# An antibody Fv against a Gemmiger 4Fe-4S dicluster protein

An aspartate, flanked in its loop by an isoleucine and a cysteine, was the charged landmark of this site on the target, a 4Fe-4S dicluster domain-containing protein from Gemmiger.

Target sequence: MLANAPAHAYRGQCTYCGHCKPCVANLDISMINKFYDLATMQPEVPATVQSHYELLEKTASACIDCHACESRCPFGVKIAERMKKTAELFGC

Starting Fv: VH: QITLKESGPTLVKPTQTLTLTCTFSGFSLDTSRRGLSWIRQPPGKALEWLASIHSRGNKVYNPSLKSRLTVTKDTSKNQVVLTMTNMDPVDTATYYCAREDRTHLDYWGQGTLVTVSS VL: DIQMTQSPSSLSTSVGDRVTITCRASQDIQNNLAWYQQKPGKAPKLLIYDATKLQSGVASRFSGSGSGTDFTFTISSLQPEDVATYFCQQHTIFPWTFGQGTKLEIK

This is the structural model for those sequences.
């Protein structure tokens, strides 16, 4: 549980705390970022990570690029950019 | 400077399809944080959001009307088109397009009254 | 869907009076609330977004407050040109939803 960690200790890193909620497009940003972080631990996206990611009700491609969530992130994550990168990585 | 204008038929018969065009200037929908919403207002009633289209091409529809709505954009012409099928007299309203800045509606067109009647 | 309940439905006051309109969301919308002014025959005009932020070019007599589910719109000193219908709107999650409006008149 990193929800109460000092913000400056994790600058730019998603701690999956959920403070970015709610997303206007109803993305589960924390879960999507977990998939991104797991997928980028390997040179290629593992097939099991890909298939489970695709089961999300809303994948990163549903991000509307509004940036509203970023004002609520205590760690300064560039969430809209991350959603774009995630959509490119997984194809959705 | 920033302007939006709705155009299309003002009279539609029941069961017909309504097609409305929003022509805008002074901004681009390809810019981050930008979207365009369609909103309607029946005479004397509250505003109702219909659909939005965003910089990344995402389309979002009011769930109560989703089966009847299609929104598309042509950024080279600075236009967004709304199509609404199977029109009914209860759909009589003033239809607006408005710009989304992040998540709020900062500039609106003048609106166009669409009457659905035999 | 988030329901927006506005009160009062109409209001008649005098020039110079302080005007207060309230808006209640059916669930927590944090500060994601906008207020619009709509004069007869015209499109809505954005006055306030994020509950408290004044849109550029809007007179300082207009203000907003609140968070969560209960929000207030205030005109500090009513002017004749403020005769209009005022709407709140949540901008936290699709579908965007609006209050039913408050018709403001001068006695």
């Amino acid at each position: 549980m990193l929800a109460n960690a000092p913000a400056h200790a994790y600058r730019g890193q998603c701690t999956y705390c959920g403070h970015c909620k709610p997303c206007v497009a109803n993305l589960d940003i924390s879960m999507i970022n977990k998939f991104y972080d797991l997928a980028t631990m390997q040179p290629e996206v593992p097939a099991t990570v890909q298939s489970h990611y695709e089961l999300l009700e809303k994948t990163a491609s549903a991000c509307i690029d509004c940036h509203a969530c970023e004002s609520r992130c205590p760690f300064g994550v560039k969430i809209a950019e991350r959603m774009k990168k995630t959509a490119e990585l997984f194809g959705c | 400077q920033i302007t939006l204008k709705e155009s299309g038929p003002t009279l539609v018969k029941p069961t017909q399809t309504l097609t409305l065009t929003c022509t805008f200037s002074g901004f681009s929908l390809d810019t981050s944080r930008r979207g365009l919403s369609w909103i309607r207002q029946p005479p004397g009633k509250a505003l109702e959001w219909l659909a939005s289209i965003h910089s990344r091409g995402n389309k979002v529809y009011n769930p109560s009307l989703k089966s009847r709505l299609t929104v598309t954009k042509d950024t080279s012409k600075n236009q967004v088109v709304l199509t609404m099928t199977n029109m009914d007299p209860v759909d009589t309203a003033t239809y607006y397009c408005a710009r989304e800045d992040r998540t709020h509606l900062d500039y609106w067109g003048q609106g166009t009254l669409v009457t659905v009647s035999s | 869907d988030i329901q927006m309940t506005q009160s009062p439905s109409s209001l008649s006051t005098s020039v110079g009076d302080r005007v207060t309109i309230t808006c209640r969301a059916s669930q927590d919308i944090q500060n994601n609330l906008a207020w619009y002014q709509q004069k007869p025959g015209k499109a809505p005009k954005l006055l306030i977004y994020d509950a408290t932020k004044l849109q550029s070019g809007v007179a300082s007599r207009f203000s907003g407050s609140g968070s969560g589910t209960d929000f207030t719109f205030t005109i500090s000193s009513l002017q004749p040109e403020d005769v209009a219908t005022y709407f709140c709107q949540q901008h936290t999650i699709f579908p965007w939803t609006f209050g039913q409006g408050t018709k403001l008149e001068i006695k």

All structures and outcomes came from computing and comparing predicted complexes, not from measurement. Antibody residues are marked VH or VL and numbered sequentially along each chain; unmarked residues belong to the target. Each step modified the template, the best design up to that point.

## Step 1: VL 92

T to I at VL position 92 made predicted binding about the same. In CDR-L3, threonine had only grazed P22, C23 and V24, whereas isoleucine rested against P22. This nonpolar contact brought no clear benefit alone, and the starting design remained the template.

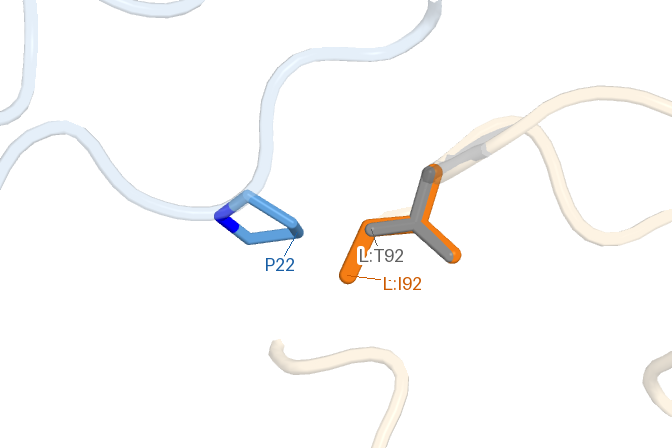
T to I at VL position 92 beside P22, with the old side chain gray, the new one orange and the target blue. Only one of the repeated predictions is pictured each time, with dashes for its possible hydrogen bonds; the description keeps to bonds found in a majority of the models.

## Step 2: VH 55, VL 92 and 94

This variant combined S to F at VH position 55, T to I at VL position 92 and F to A at VL position 94, and its predicted binding was far weaker than the template's. VL F94 had lain against V24 and I64, while VH S55 had skimmed I64 and D65. The variant could not be placed reliably, so lost aromatic packing and crowding near VH 55 were only possible explanations.

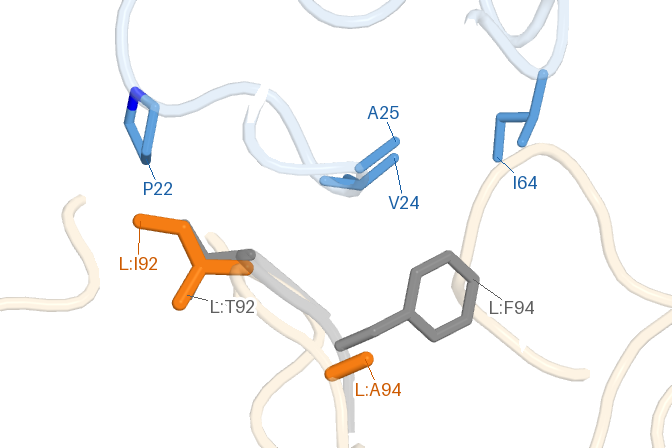
F to A at VL position 94 and T to I at VL position 92, overlaid on the earlier pose near P22, V24 and I64.

## Step 3: VH 56, VL 30 and 94

With R to L at VH position 56, Q to F at VL position 30 and F to Y at VL position 94, modelled binding was weaker than in the template. Leucine in CDR-H2 touched D65 and K84 but lost arginine's salt bridge to D65 and hydrogen bond to the A80 backbone, a plausible cost. VL F30 traded a hydrogen bond to the K21 backbone for packing on P22, and VL Y94 preserved the old contacts.

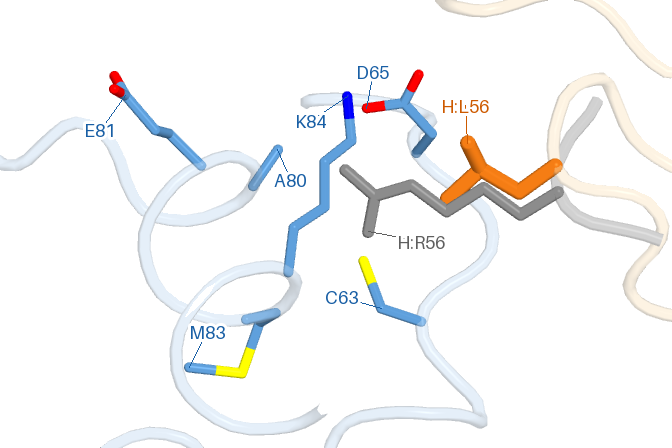
R to L at VH position 56, near D65, A80 and K84.

## Step 4: VH 58 and 103, VL 92

N to S at VH position 58, T to L at VH position 103 and T to I at VL position 92 made predicted binding stronger. The shorter VH S58 hydrogen-bonded to the backbone of C63 instead of S61. VH L103, in CDR-H3, still met V24 and C66, whose nonpolar side chains may have suited leucine better. VL I92 again rested on P22, a replacement that had been neutral alone. All three entered the template.

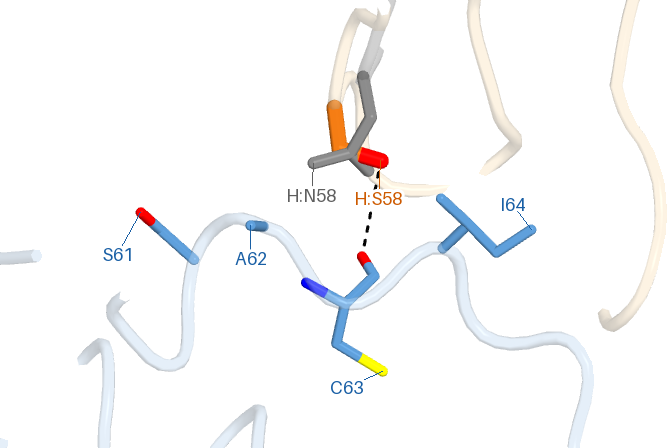
N to S at VH position 58, beside S61, A62, C63 and I64.

## Step 5: VH 33, 34 and 60

The variant assessed here carried R to G at position 33, R to M at position 34 and V to F at position 60, all in VH, and its computed binding exceeded the template's. VH F60 reached A25, A62 and I64, where valine had made no lasting contact. Covering this hydrophobic patch was a likely benefit, though it was not tested alone. VH G33 kept the backbone hydrogen bond to D65 but shed arginine's packing on C66 and H67, and neither residue at VH 34 engaged the target steadily. All three were carried forward.

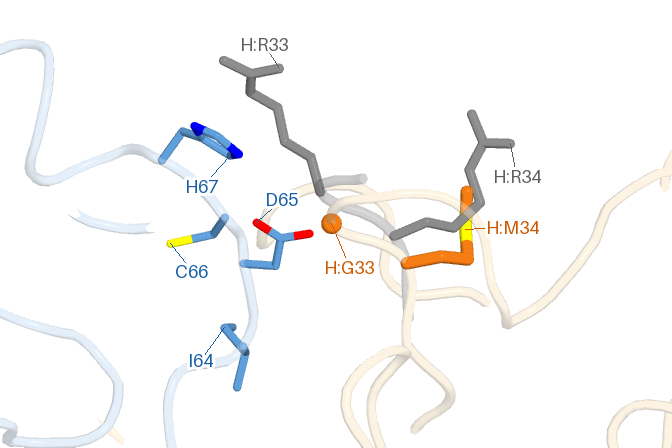
R to G at VH position 33 and R to M at VH position 34, near D65, C66 and H67.

## Step 6: VH 100

With E to I at VH position 100, the predicted association was stronger than in the template. Glutamate had only brushed I64, and isoleucine made no persistent contact, so direct contacts did not explain the gain. Removing a negative charge near a nonpolar surface may have helped. Elsewhere, VH S58 gained a hydrogen bond to the A62 backbone and VH G33 lost its bond to D65. This variant became the template.

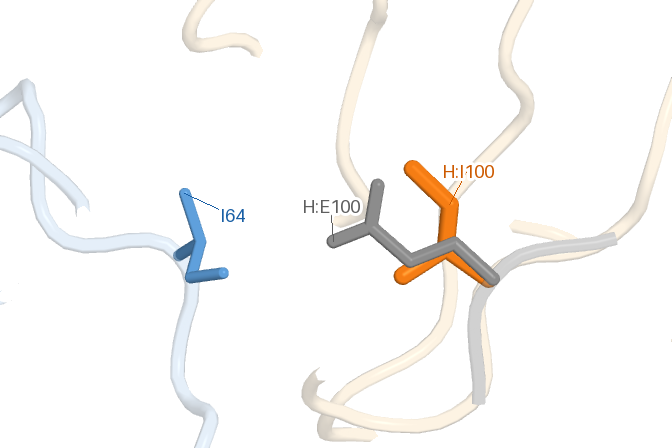
E to I at VH position 100, near I64.

## Step 7: VH 32, 54 and 102

In VH, S to K at position 32, H to F at position 54 and R to W at position 102 made predicted binding far weaker. Lysine in CDR-H1 gave up serine's hydrogen bond to D65 and formed no salt bridge in return. VH F54 still met I64, and VH W102 touched H67 as well as C66. However, VH R56 lost its bond to A80 and VH L103 left V24, suggesting a wider disturbance.

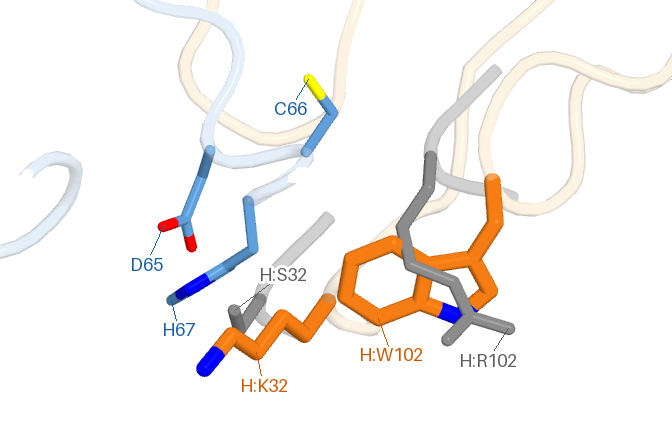
R to W at VH position 102 and S to K at VH position 32, with D65, C66 and H67.

## Step 8: VH 56

This step tested R to Y at VH position 56, and modelled binding was weaker than the template's. Tyrosine still lay against D65 and K84 and hydrogen-bonded to D65, but the salt bridge and the bond to the A80 backbone disappeared. A neutral donor apparently could not stand in for arginine's charged group.

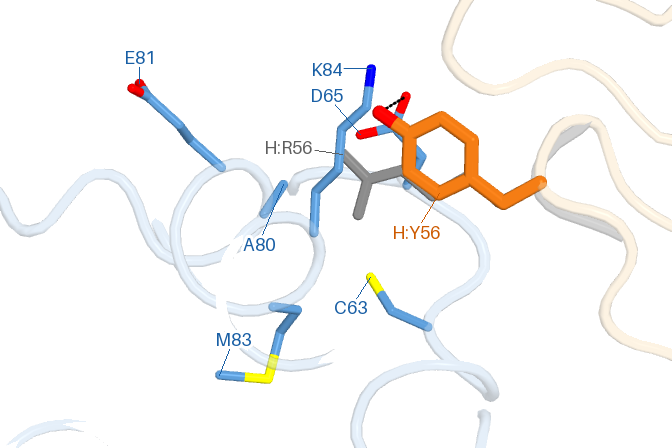
R to Y at VH position 56, among D65, A80 and K84.

## Step 9: VH 56

With R to N at VH position 56, the predicted hold on the target was far weaker than in the template. The short amide bonded to the C63 backbone and lost arginine's contacts with D65, A80 and K84. Tyrosine had at least preserved the packing, which suggested that reach mattered alongside charge.

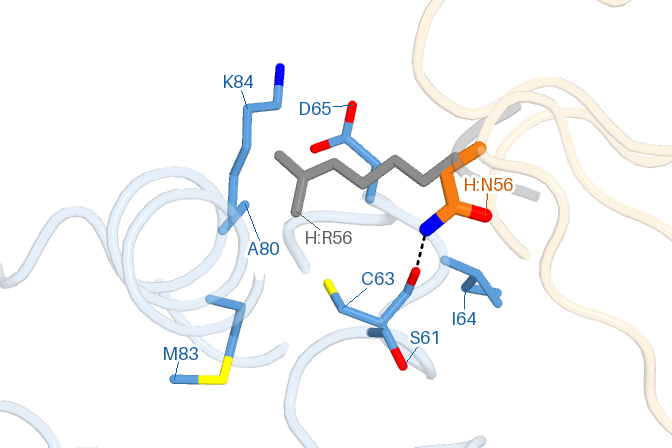
R to N at VH position 56, with C63, D65, A80 and K84.

## Step 10: VH 58

S to F at VH position 58 left computed binding essentially unchanged. Serine had touched A62 and hydrogen-bonded to its backbone, while phenylalanine leaned on S61 and A62. The added packing may have offset the lost bond, and the template kept serine.

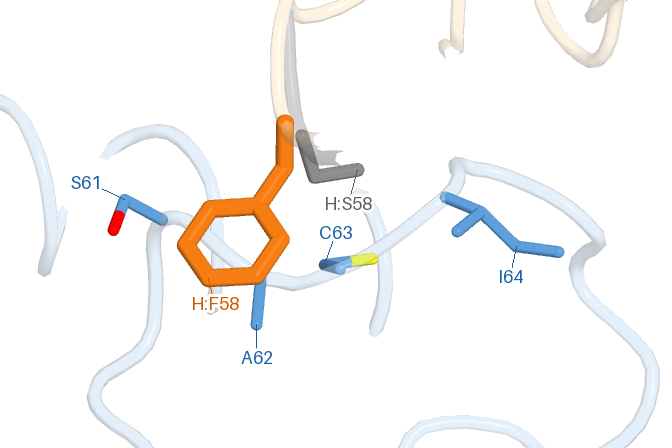
S to F at VH position 58, beside S61 and A62.

## Step 11: VH 54 and 103, VL 94

Here the replacements were H to Y at VH position 54, L to V at VH position 103 and F to L at VL position 94, and predicted binding fell far below the template's. VL L94 retained the backbone hydrogen bond with V24 but lost the ring's packing against V24 and I64. Both VH replacements kept their partners, although VH R56 and VH S58 lost their bonds to the A80 and A62 backbones. No single replacement could be blamed.

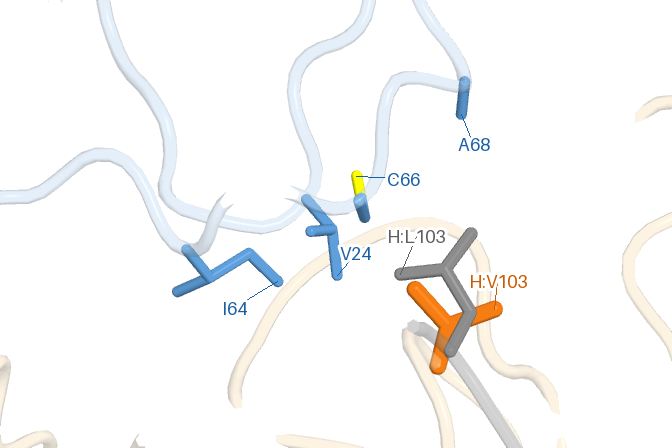
L to V at VH position 103, near V24 and C66.

## Step 12: VH 32, 54 and 102

With S to R at position 32, H to F at position 54 and R to F at position 102, all in VH, modelled binding was far weaker than in the template. VH R32 lay along D65 and H67 but hydrogen-bonded to H67, whereas serine had bonded to D65. VH F54 stayed on I64 and VH F102 on C66. As in step 7, a positive side chain at VH 32 formed no salt bridge, but the contacts hardly explained so large a drop.

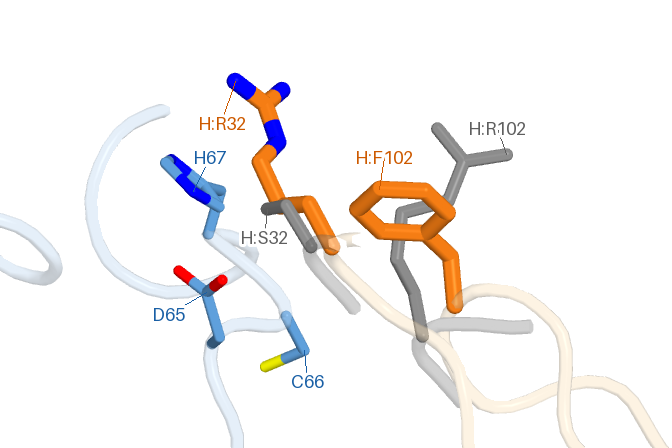
S to R at VH position 32 and R to F at VH position 102, with D65, C66 and H67.

## Step 13: VH 33, 54 and 103

In VH, G to V at position 33, H to A at position 54 and L to M at position 103 made predicted binding far weaker. VH 33 remained marginal, alanine still touched I64, and methionine added A68 to the contacts with V24 and C66. Apart from VL Q30 leaving P22, the contacts offered little explanation.

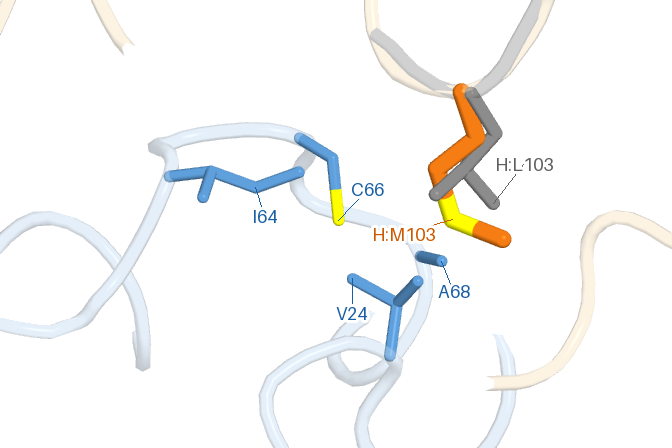
L to M at VH position 103, near V24, C66 and A68.

## Step 14: VH 32 and 58, VL 93

This variant carried S to G at VH position 32, S to A at VH position 58 and I to T at VL position 93, and its computed binding was on par with the template's. The serines' hydrogen bonds to D65 and A62 vanished, as did the packing of VL I93 on N26. Either those contacts mattered little, or a new bond from the VH G33 backbone to D65 compensated. The template was retained.

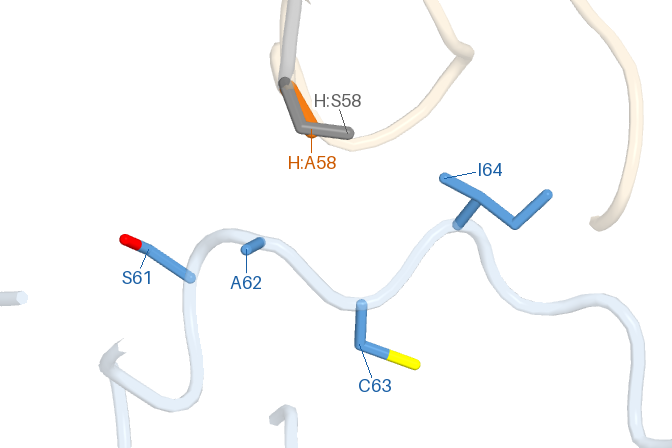
S to A at VH position 58, beside S61, A62 and C63.

## Step 15: VH 54 and 58, VL 93

With H to Y at VH position 54, S to N at VH position 58 and I to T at VL position 93, the predicted association was far weaker than in the template. Tyrosine stayed on I64, asparagine bonded to the S61 and A62 backbones, and threonine again lost N26. Meanwhile VH R56 shifted from A80 and K84 to C63, and VH F60 left A62. Since VL T93 had been tolerated in step 14, the CDR-H2 replacements seemed the likelier cause.

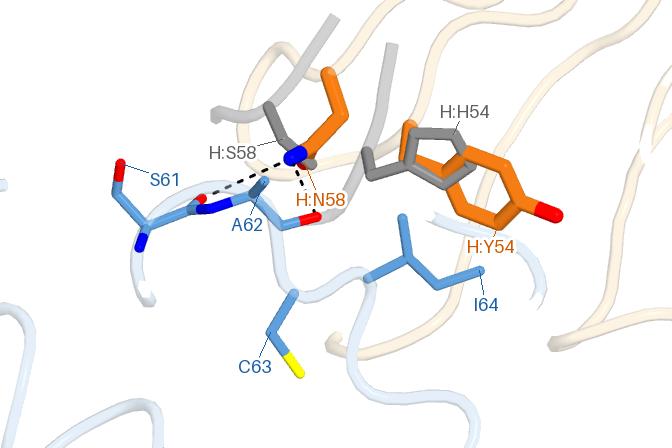
S to N at VH position 58 and H to Y at VH position 54, near S61, A62 and I64.

## Step 16: VH 56

R to K at VH position 56 made predicted binding weaker. Lysine preserved the salt bridge with D65 but neither bonded to the A80 backbone nor rested on K84. Charge alone thus seemed insufficient, perhaps because arginine's broad guanidinium group can donate hydrogen bonds in several directions at once.

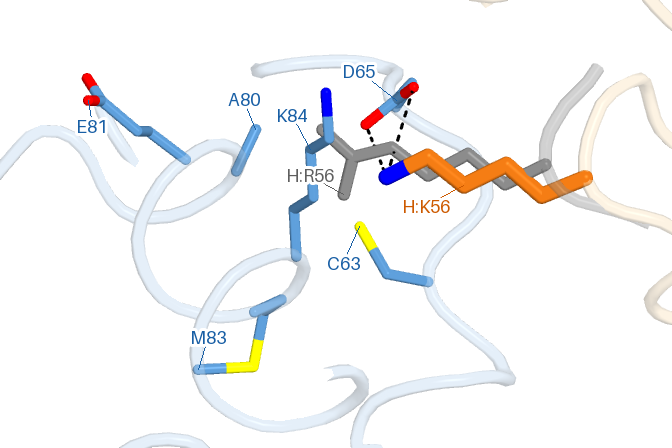
R to K at VH position 56, with D65, A80 and K84.

## Step 17: VH 102 and 103, VL 30

The replacements assessed here were R to D at VH position 102, L to G at VH position 103 and Q to Y at VL position 30, and modelled binding was far weaker than the template's. Aspartate scarcely reached C66, where arginine had packed, and glycine had no side chain to cover V24 and C66. VL Y30 maintained contact with P22, so the loss of CDR-H3 packing was the likelier explanation.

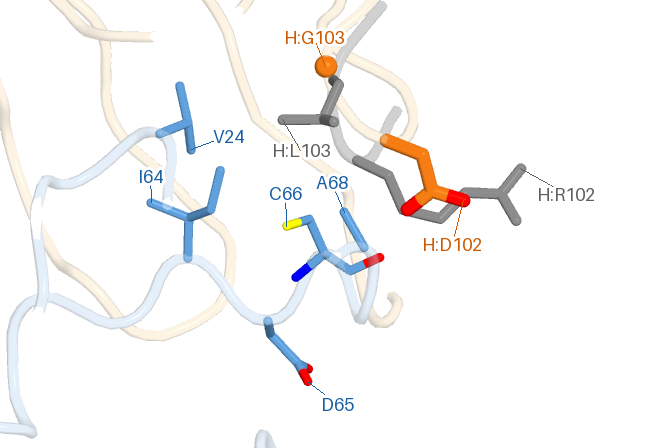
L to G at VH position 103 and R to D at VH position 102, near V24, D65 and C66.

## The resulting design and what the target favored

The best design was the template from step 6, predicted to bind far better than the start. It carried VH G33, M34, S58, F60, I100 and L103, together with VL I92.

Final Fv: VH: QITLKESGPTLVKPTQTLTLTCTFSGFSLDTSGMGLSWIRQPPGKALEWLASIHSRGSKFYNPSLKSRLTVTKDTSKNQVVLTMTNMDPVDTATYYCARIDRLHLDYWGQGTLVTVSS VL: DIQMTQSPSSLSTSVGDRVTITCRASQDIQNNLAWYQQKPGKAPKLLIYDATKLQSGVASRFSGSGSGTDFTFTISSLQPEDVATYFCQQHIIFPWTFGQGTKLEIK

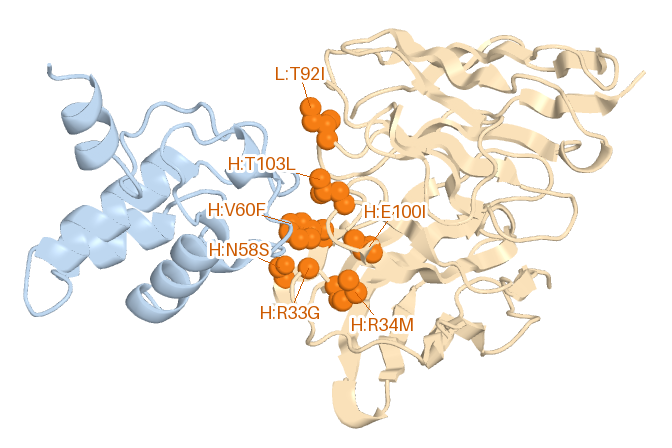
The whole final complex, with the target pale blue, the binder pale orange and side chains that differ from the start as orange spheres.

The predictions favored arginine at VH 56, spanning D65, the A80 backbone and K84; lysine, tyrosine and especially asparagine fell short. They also favored hydrophobic cover nearby: an aromatic ring at VH 60 over A25, A62 and I64, leucine at VH 103 against V24 and C66, and VL F94 on V24 and I64, although these were only changed in combinations. VL W96, never varied, also covered V24. At VH 100, isoleucine outperformed glutamate without steady contact.

Histidine appeared worth keeping at VH 54 beside I64, since every variant that replaced it was predicted to be far worse, though always with other replacements present. VH 58 was more permissive, accepting serine, phenylalanine or, in combination, alanine. The predictions argued against replacing VH R56 and, less conclusively, against long basic side chains at VH 32, removing the ring at VL 94 or stripping CDR-H3 of its packing side chains.